The target is a protease complex subunit PrcB family protein from Sinomicrobium, possibly a single domain of it.

Target sequence: MKKSLLLIGVILSFCACVGAKQDGKAQSSDAGKKSLDYKVLLEDSYGGTDTAENRVITNQEELEKVYGIINRTRRPGIEVPQVDFAENMVVAVFMGQRSSGGNRVEIEKIEETTDAIQVYVRKVQPGEGDMTSMAITNPFIFAELPRSDKEVVFK

Starting minibinder: GLEELIREFVDENFEEFKKLSGGEILKMLRYFYYEFIENNPEVLEYYDPEFIQQVALRLIKEELQ

Modelled complex:
């Protein structure tokens, strides 16, 4: 009984360090945040709204309304896709009116956190020295993603 | 063709759009563009919105001189 019990006792005294390392290992702590797949339904520089805005679309009637907006500048109009809104939803990002070509809006990524769906938006503008024409443009993007009851936040 | 149609539309509406825009060329182009395509939607079957606007912009600039 001897030296083996002393070694066990030393190990037990060191349990705080072992527990701290397992706590550190348990810090793979991004469990509340995940990347979501999404599908771009439409992206264009003409037909969006005049004021910058974002919409979360959760039914087919709302989707038909936003396609009615963008179809004002195209003939024939783009057919409204059928979306399964029981499983999905659509986000629409409107850049607002711009005074030239070379503007577009993109979605960089969509992430789900504990509290929110975070849609990361990139607004691409002409760089300094880029040759662009003067034109009235209204860039936008529509994307389909998994349905959620969480708040949607555009970043 | 398209240029003559746009010229007639610009000529008929120039003073009104100038008044509404305060003479600002981008605002004039905006008033012209939306009113023109509303009244002539079939042109969108054959011409891009940018091309329509470039013709109109040239003609508006000519009239402002």
């Amino acid at each position: 009984m001897k030296k083996s019990l002393l070694l066990i006792g030393v190990i037990l005294s060191f349990c705080a360090c072992v527990g701290a390392k397992q706590d550190g290992k348990a810090q793979s702590s991004d469990a509340g945040k995940k990347s979501l797949d999404y599908k771009v339904l439409l992206e264009d520089s003409y037909g969006g709204t005049d004021t910058a805005e974002n919409r979360v679309i959760t039914n087919q009637e709302e989707l038909e309304k936003v396609y009615g907006i963008i179809n004002r500048t195209r003939r024939p109009g783009i057919e409204v896709p059928q979306v399964d809104f029981a499983e999905n939803m659509v986000v629409a990002v409107f850049m607002g009116q711009r005074s030239s070509g070379g503007n577009r809006v993109e979605i960089e990524k969509i992430e789900e956190t504990t509290d929110a769906i975070q849609v990361y938006v990139r607004k691409v503008q002409p760089g300094e020295g880029d040759m662009t024409s003067m034109a009235i443009t209204n860039p936008f993007i529509f994307a389909e993603l998994p349905r959620s009851d969480k708040e949607v936040v555009f970043k | 063709g398209l240029e003559e149609l746009i010229r007639e539309f610009v000529d008929e509406n120039f003073e009104e759009f100038k008044k509404l825009s305060g003479g600002e060329i981008l605002k004039m182009l905006r008033y012209f563009y939306y009113e023109f395509i509303e009244n002539n939607p079939e042109v969108l079957e054959y011409y891009d919105p940018e091309f329509i606007q470039q013709v109109a912009l040239r003609l508006i600039k000519e009239e402002l001189q």

Every structure and outcome here is computed, with nothing measured at the bench.

Problem: Does Pro41Asp, in the binder's third helix, bring about stronger predicted binding than that of the starting design?

Solution: No, predicted binding weakens greatly, and the starting design remains the incumbent. Pro41 only grazes the target's Arg75, yet with aspartate the variant cannot be placed reliably on the target. So slight a contact hardly explains this; proline's rigid ring may instead set the local backbone shape.

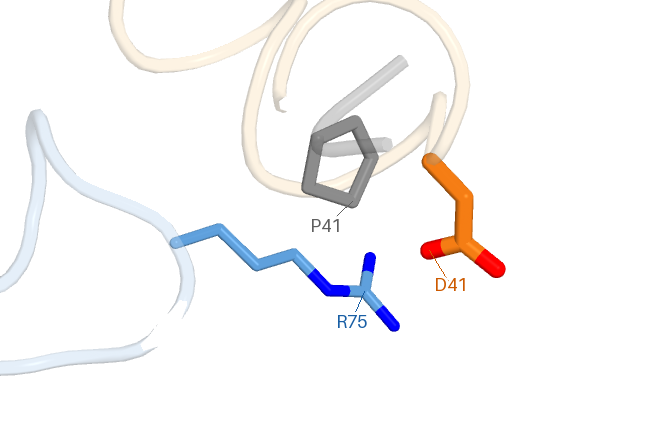
Pro41Asp near the target's Arg75, overlaid on the earlier pose, with the old side chain gray, the new one orange and target residues blue. Only one of the repeated predictions is pictured each time, with dashes for its possible hydrogen bonds; the discussion ignores those that don't recur across predictions.

Problem: Does Pro49Phe, in the fourth helix, leave predicted binding intact?

Solution: No, it impairs it severely. The binder's Pro49 rests against Tyr46 in a target loop. Phenylalanine could in principle stack with that tyrosine, but no dependable bound arrangement emerges. The site probably relies on proline's compact shape or its restraint of the backbone.

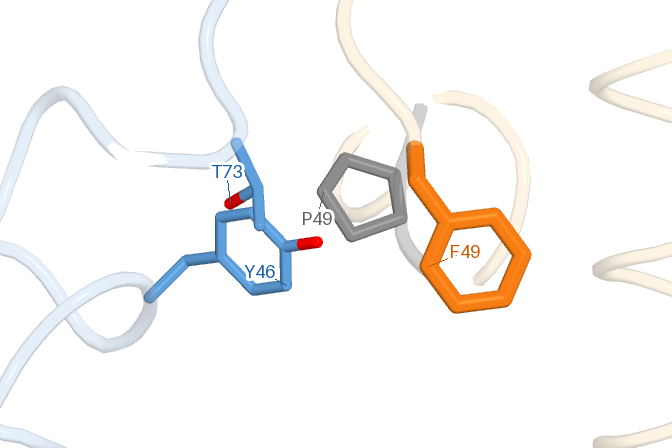
Pro49Phe with the target's Tyr46 and Thr73.

Problem: Should we expect Glu45Asp, in the third helix, to boost binding?

Solution: No, expect a steep decline. The binder's Glu45 lies against the target's Arg75 and forms a salt bridge with it, and aspartate does both too, so the contacts do not explain the loss. Aspartate is one carbon shorter and less suited to helices, either of which could matter.

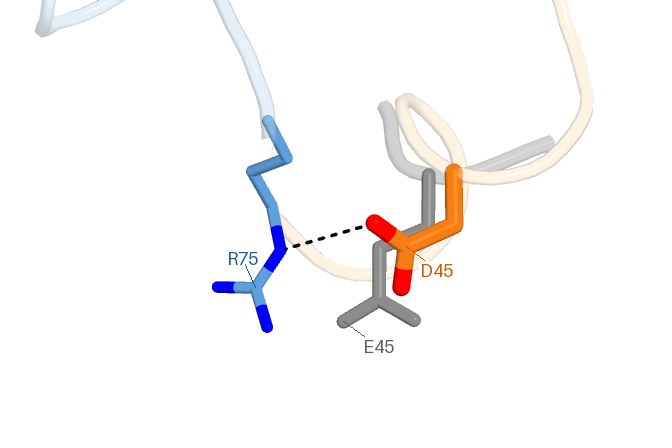
Glu45Asp with the target's Arg75.

Problem: Does Tyr33Trp, in the second helix, give stronger predicted binding than the incumbent's?

Solution: Yes, stronger binding is predicted, and this variant becomes the incumbent. The binder's Tyr33 only brushes the target's Tyr46 and Thr73, whereas tryptophan settles against the target's Ile136. Its larger ring system plausibly covers more of that nonpolar side chain, joining the binder's Leu26, Leu29 and Arg30 around it.

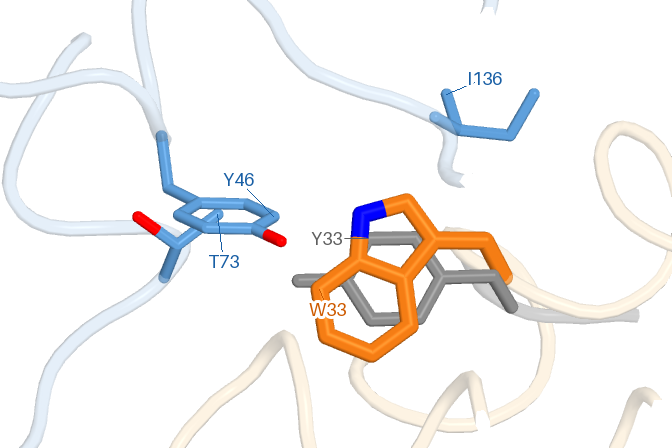
Tyr33Trp with the target's Tyr46, Thr73 and Ile136.

Problem: With Trp33 carried forward, does Glu45Gln leave predicted binding intact?

Solution: No, it impairs it. Glutamine keeps glutamate's length but lacks its charge, and it gives up the salt bridge and packing with the target's Arg75 to lean on the target's Pro76. Elsewhere, the binder's Tyr34 loses its packing with the target's Arg72, and the binder's Leu44 leaves Thr73 and Arg74.

New binder contacts appear, from Leu29 to the target's Met134, from Trp33 to its Tyr46, and a hydrogen bond from Tyr34 to its Gln97, but they do not compensate. The charge probably helps hold this arginine-rich edge of the site, though aspartate shows that charge alone is insufficient.

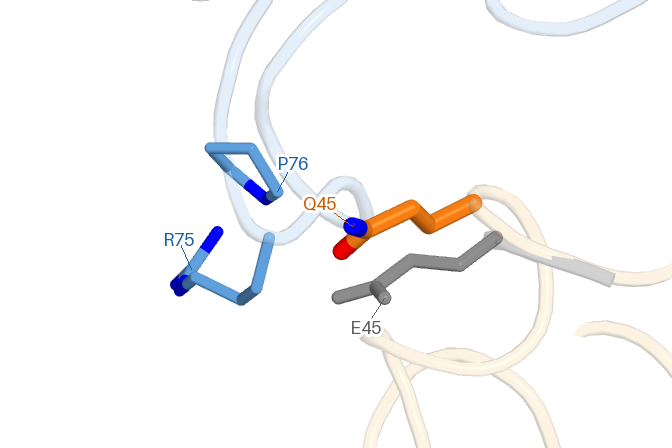
Glu45Gln with the target's Arg75 and Pro76, the old binder overlaid on the new pose.

Problem: Should we expect Arg30Leu, in the second helix, to boost binding?

Solution: No, expect a decline. In the incumbent, the binder's Arg30 lies against both Gln97 and Ile136 of the target, while leucine keeps only Ile136. Arginine seems to do two jobs, offering a hydrocarbon stem to the isoleucine and a long, polar-tipped reach to the glutamine. Leucine can supply only the first.

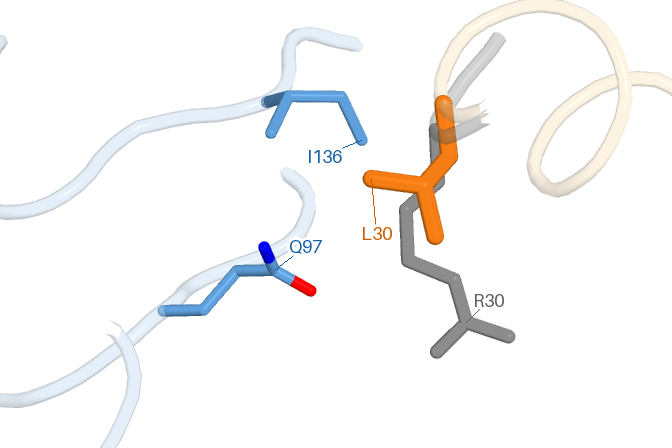
Arg30Leu with the target's Gln97 and Ile136.

Problem: Does Pro49Met bring about stronger predicted binding than that of the incumbent?

Solution: No, predicted binding weakens sharply. Methionine still touches the target's Tyr46, as proline does, but the binder's Tyr34 stops packing against the target's Arg72, and the salt bridge from the binder's Glu45 to Arg75 disappears. These losses suggest that proline helps position the surrounding binder, a job that a flexible nonpolar chain does not take over.

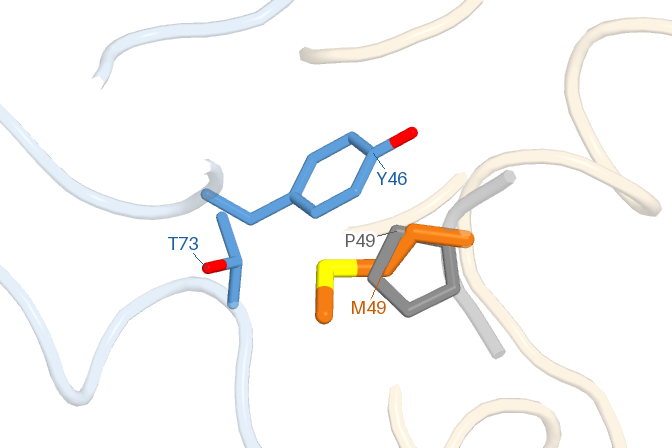
Pro49Met with the target's Tyr46 and Thr73.

Problem: Does Pro49Glu leave predicted binding intact?

Solution: No, it does serious harm. Glutamate puts a charge where proline meets the ring of the target's Tyr46, and the variant has no trustworthy bound position. Since aromatic, flexible nonpolar and acidic replacements all fare badly, the likeliest common cause is the loss of proline itself.

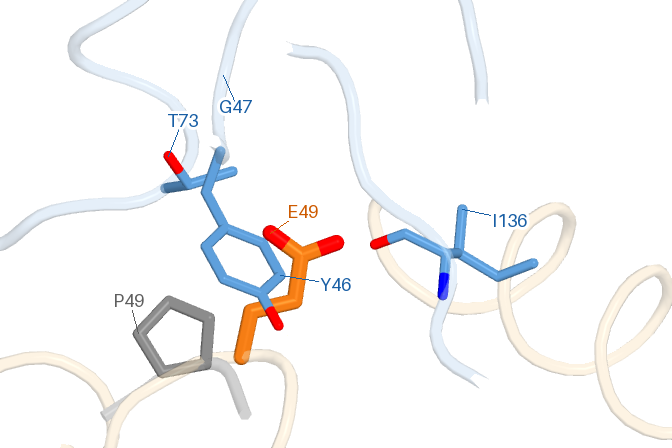
Pro49Glu overlaid on the earlier pose, with the target's Tyr46, Gly47, Thr73 and Ile136.

Problem: Should we expect Leu29Tyr, in the second helix, to boost binding?

Solution: No, expect a large decline. The binder's Leu29 nestles against the target's Ile136, and with tyrosine the way the two proteins meet becomes uncertain. A rigid ring with a polar hydroxyl may not fit the space that leucine fills. The benefit of a bigger aromatic group at position 33 does not transfer to this neighbour.

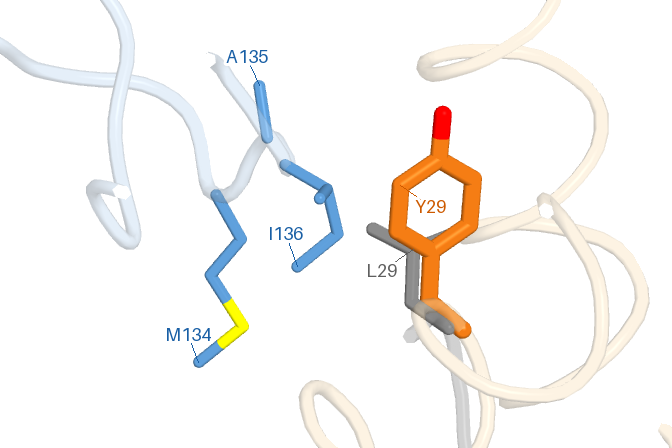
Leu29Tyr overlaid on the earlier pose, with the target's Met134, Ala135 and Ile136.

Problem: Does Glu45Asp, now made alongside Trp33, give stronger predicted binding than the incumbent's?

Solution: No, predicted binding weakens markedly. Aspartate again preserves both the packing and the salt bridge with the target's Arg75. This time the binder's Tyr34 also trades its hydrogen bond to the target's Asn138 for one to Gln97. The shorter acid may shift how the binder sits, but the contacts leave the size of the penalty unexplained.

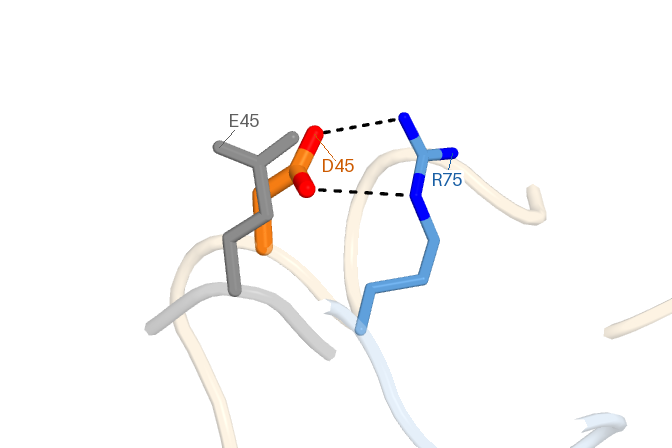
Glu45Asp in the Trp33 design, with the target's Arg75.

Problem: Does Glu42His, in the third helix, leave predicted binding intact?

Solution: Yes, essentially untouched, and without a gain the incumbent stays. Glutamate and histidine alike only skim the target's Arg75. Unlike the acid at binder position 45, this one appears too peripheral for its charge to count for much.

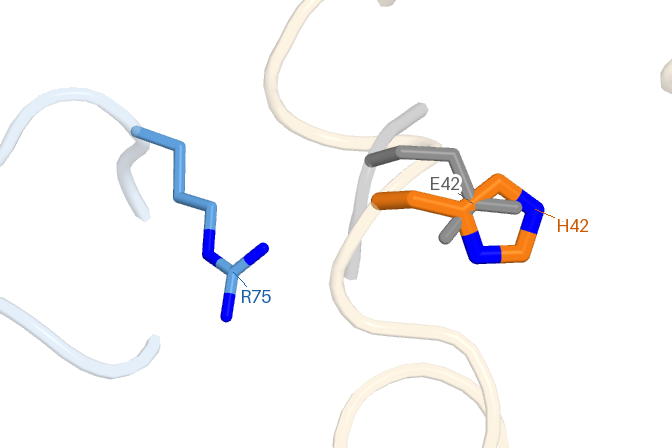
Glu42His with the target's Arg75.

Problem: Should we expect Glu45Lys to boost binding?

Solution: No, expect a heavy decline. Lysine loses glutamate's hold on the target's Arg75 and finds no lasting partner, plausibly because the two positive charges repel. The binder's Tyr34 also loses its packing with the target's Arg72. The binder gains packing from Leu29 to the target's Met134 and from Pro41 to Arg75, plus a backbone hydrogen bond between its Glu50 and the target's Tyr46, but these do not offset the damage.

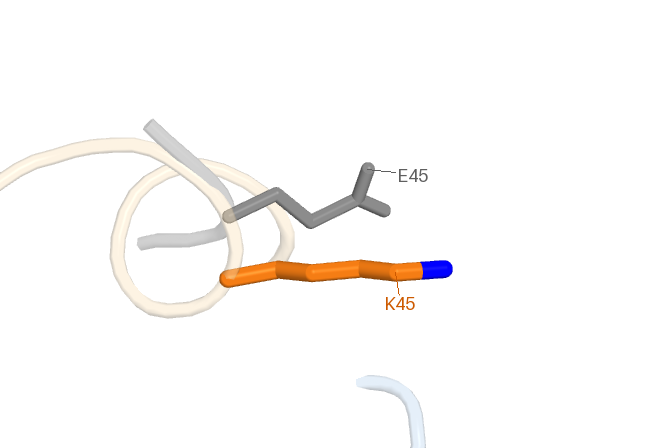
Glu45Lys, the old binder overlaid on the new pose, with no target residue close enough to draw.

Problem: Does Arg30Asp bring about stronger predicted binding than that of the incumbent?

Solution: No, predicted binding weakens drastically. Arginine spans the target's Gln97 and Ile136, while the aspartate variant yields no credible placement. Aspartate lacks both arginine's reach and the nonpolar surface that leucine retains, which may be why it fares worse than leucine. Its charge may also clash with the target's Asp50, which forms a salt bridge with Arg30 in the starting design.

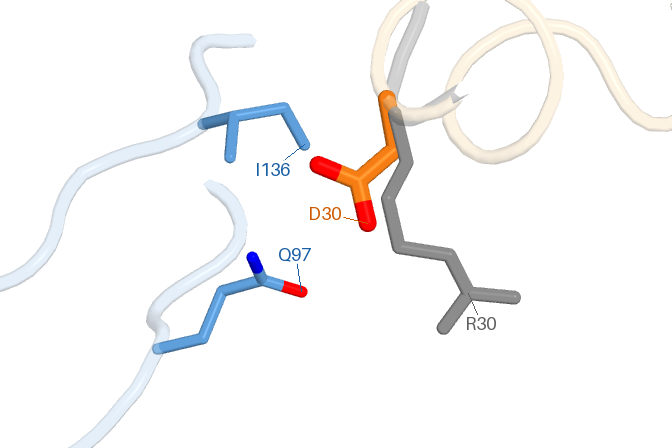
Arg30Asp overlaid on the earlier pose, with the target's Gln97 and Ile136.

Problem: Does Gln54Arg, in the fourth helix, leave predicted binding intact?

Solution: Yes, it is about the same, and the incumbent keeps Gln54. That glutamine hydrogen-bonds to the backbone of the target's Met134, whereas arginine makes no consistent contact. The bond apparently adds little, perhaps because water can satisfy the same polar groups.

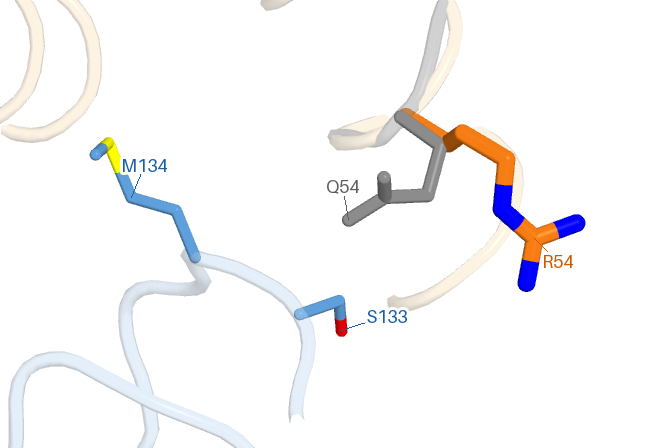
Gln54Arg with the target's Ser133 and Met134.

Problem: Should we expect Pro41Ala to boost binding?

Solution: No, expect a pronounced decline. Proline has only a glancing contact with the target's Arg75, but with alanine, as with aspartate, the bound arrangement is left in doubt. Alanine is small, neutral and comfortable in helices, which strengthens the inference that proline's backbone constraint is what matters here.

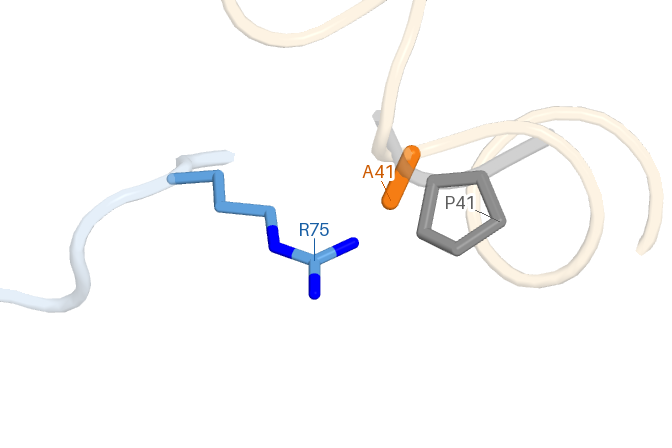
Pro41Ala overlaid on the earlier pose, with the target's Arg75.

Problem: Does Leu26Ile, in the second helix, give stronger predicted binding than the incumbent's?

Solution: Yes, stronger binding is predicted, and the new incumbent carries both Ile26 and Trp33. Leucine and isoleucine each sit against the target's Ser99, Met134 and Ile136, so the partners alone do not explain the gain. Isoleucine branches nearer the backbone and may fit this largely nonpolar patch more snugly.

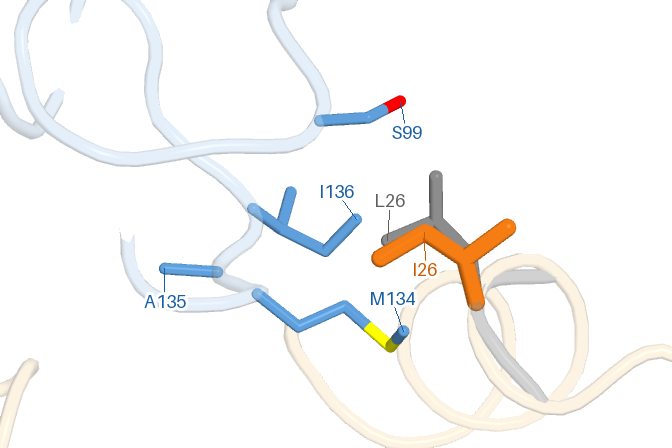
Leu26Ile with the target's Ser99, Met134, Ala135 and Ile136, the old binder overlaid on the new pose.

Problem: Does Phe36Leu, in the second helix, leave predicted binding intact?

Solution: No, it impairs it badly, and the incumbent stands. The binder's Phe36 has no persistent contact with the target, yet the leucine variant cannot be positioned with any certainty. Interface contacts offer no explanation. The aromatic ring may support the binder's own core, holding its helices in register.

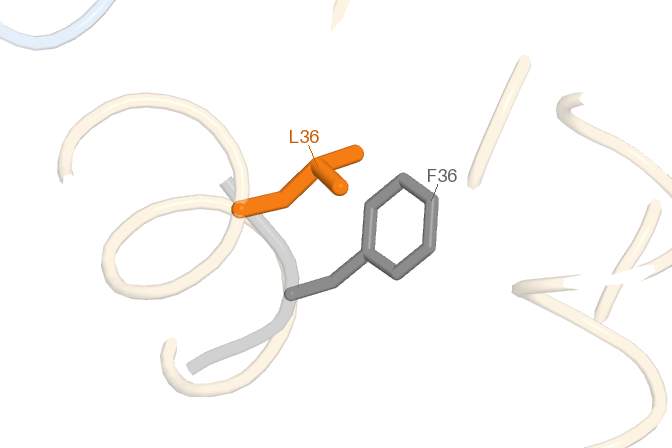
Phe36Leu overlaid on the earlier pose, with no target residue close enough to draw.

The best design overall combines Tyr33Trp and Leu26Ile. It is predicted to bind far better than the starting design, and its interface is modelled with confidence.

Final sequence: GLEELIREFVDENFEEFKKLSGGEIIKMLRYFWYEFIENNPEVLEYYDPEFIQQVALRLIKEELQ

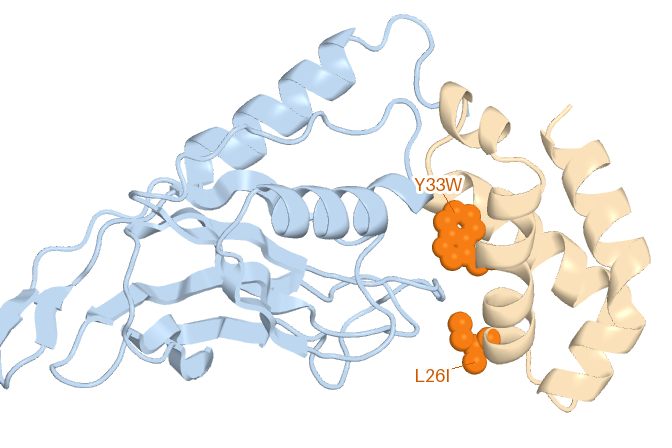
The final complex, with the target pale blue, the binder pale orange and the side chains that differ from the start as orange spheres.

The predictions favor a close nonpolar fit around the target's Met134 and Ile136. The binder's Ile25, Ile26 and Leu57 cover Met134, while Ile26, Leu29, Arg30, Trp33 and Gln53 surround Ile136, with Gln53 also hydrogen-bonding to its backbone. The preferred side chains are isoleucine at 26, leucine rather than tyrosine at 29, tryptophan at 33, and arginine at 30, long enough to reach the target's Gln97.

Along the target's Arg72 to Arg75, the binder's Tyr34 hydrogen-bonds to Arg72 as well as to Asn138, and its Ile37 and Leu44 pack against Thr73, although these positions are untested. Glutamate is favored at binder position 45, beside Arg75, even though the final model shows packing there without the salt bridge.

The predictions argue against shortening, neutralizing or reversing that acid, and against replacing the binder's Pro41, Pro49 or Phe36, which probably maintain its shape. Binder positions 42 and 54 each tolerate the one substitution tried and look like the places with the most freedom.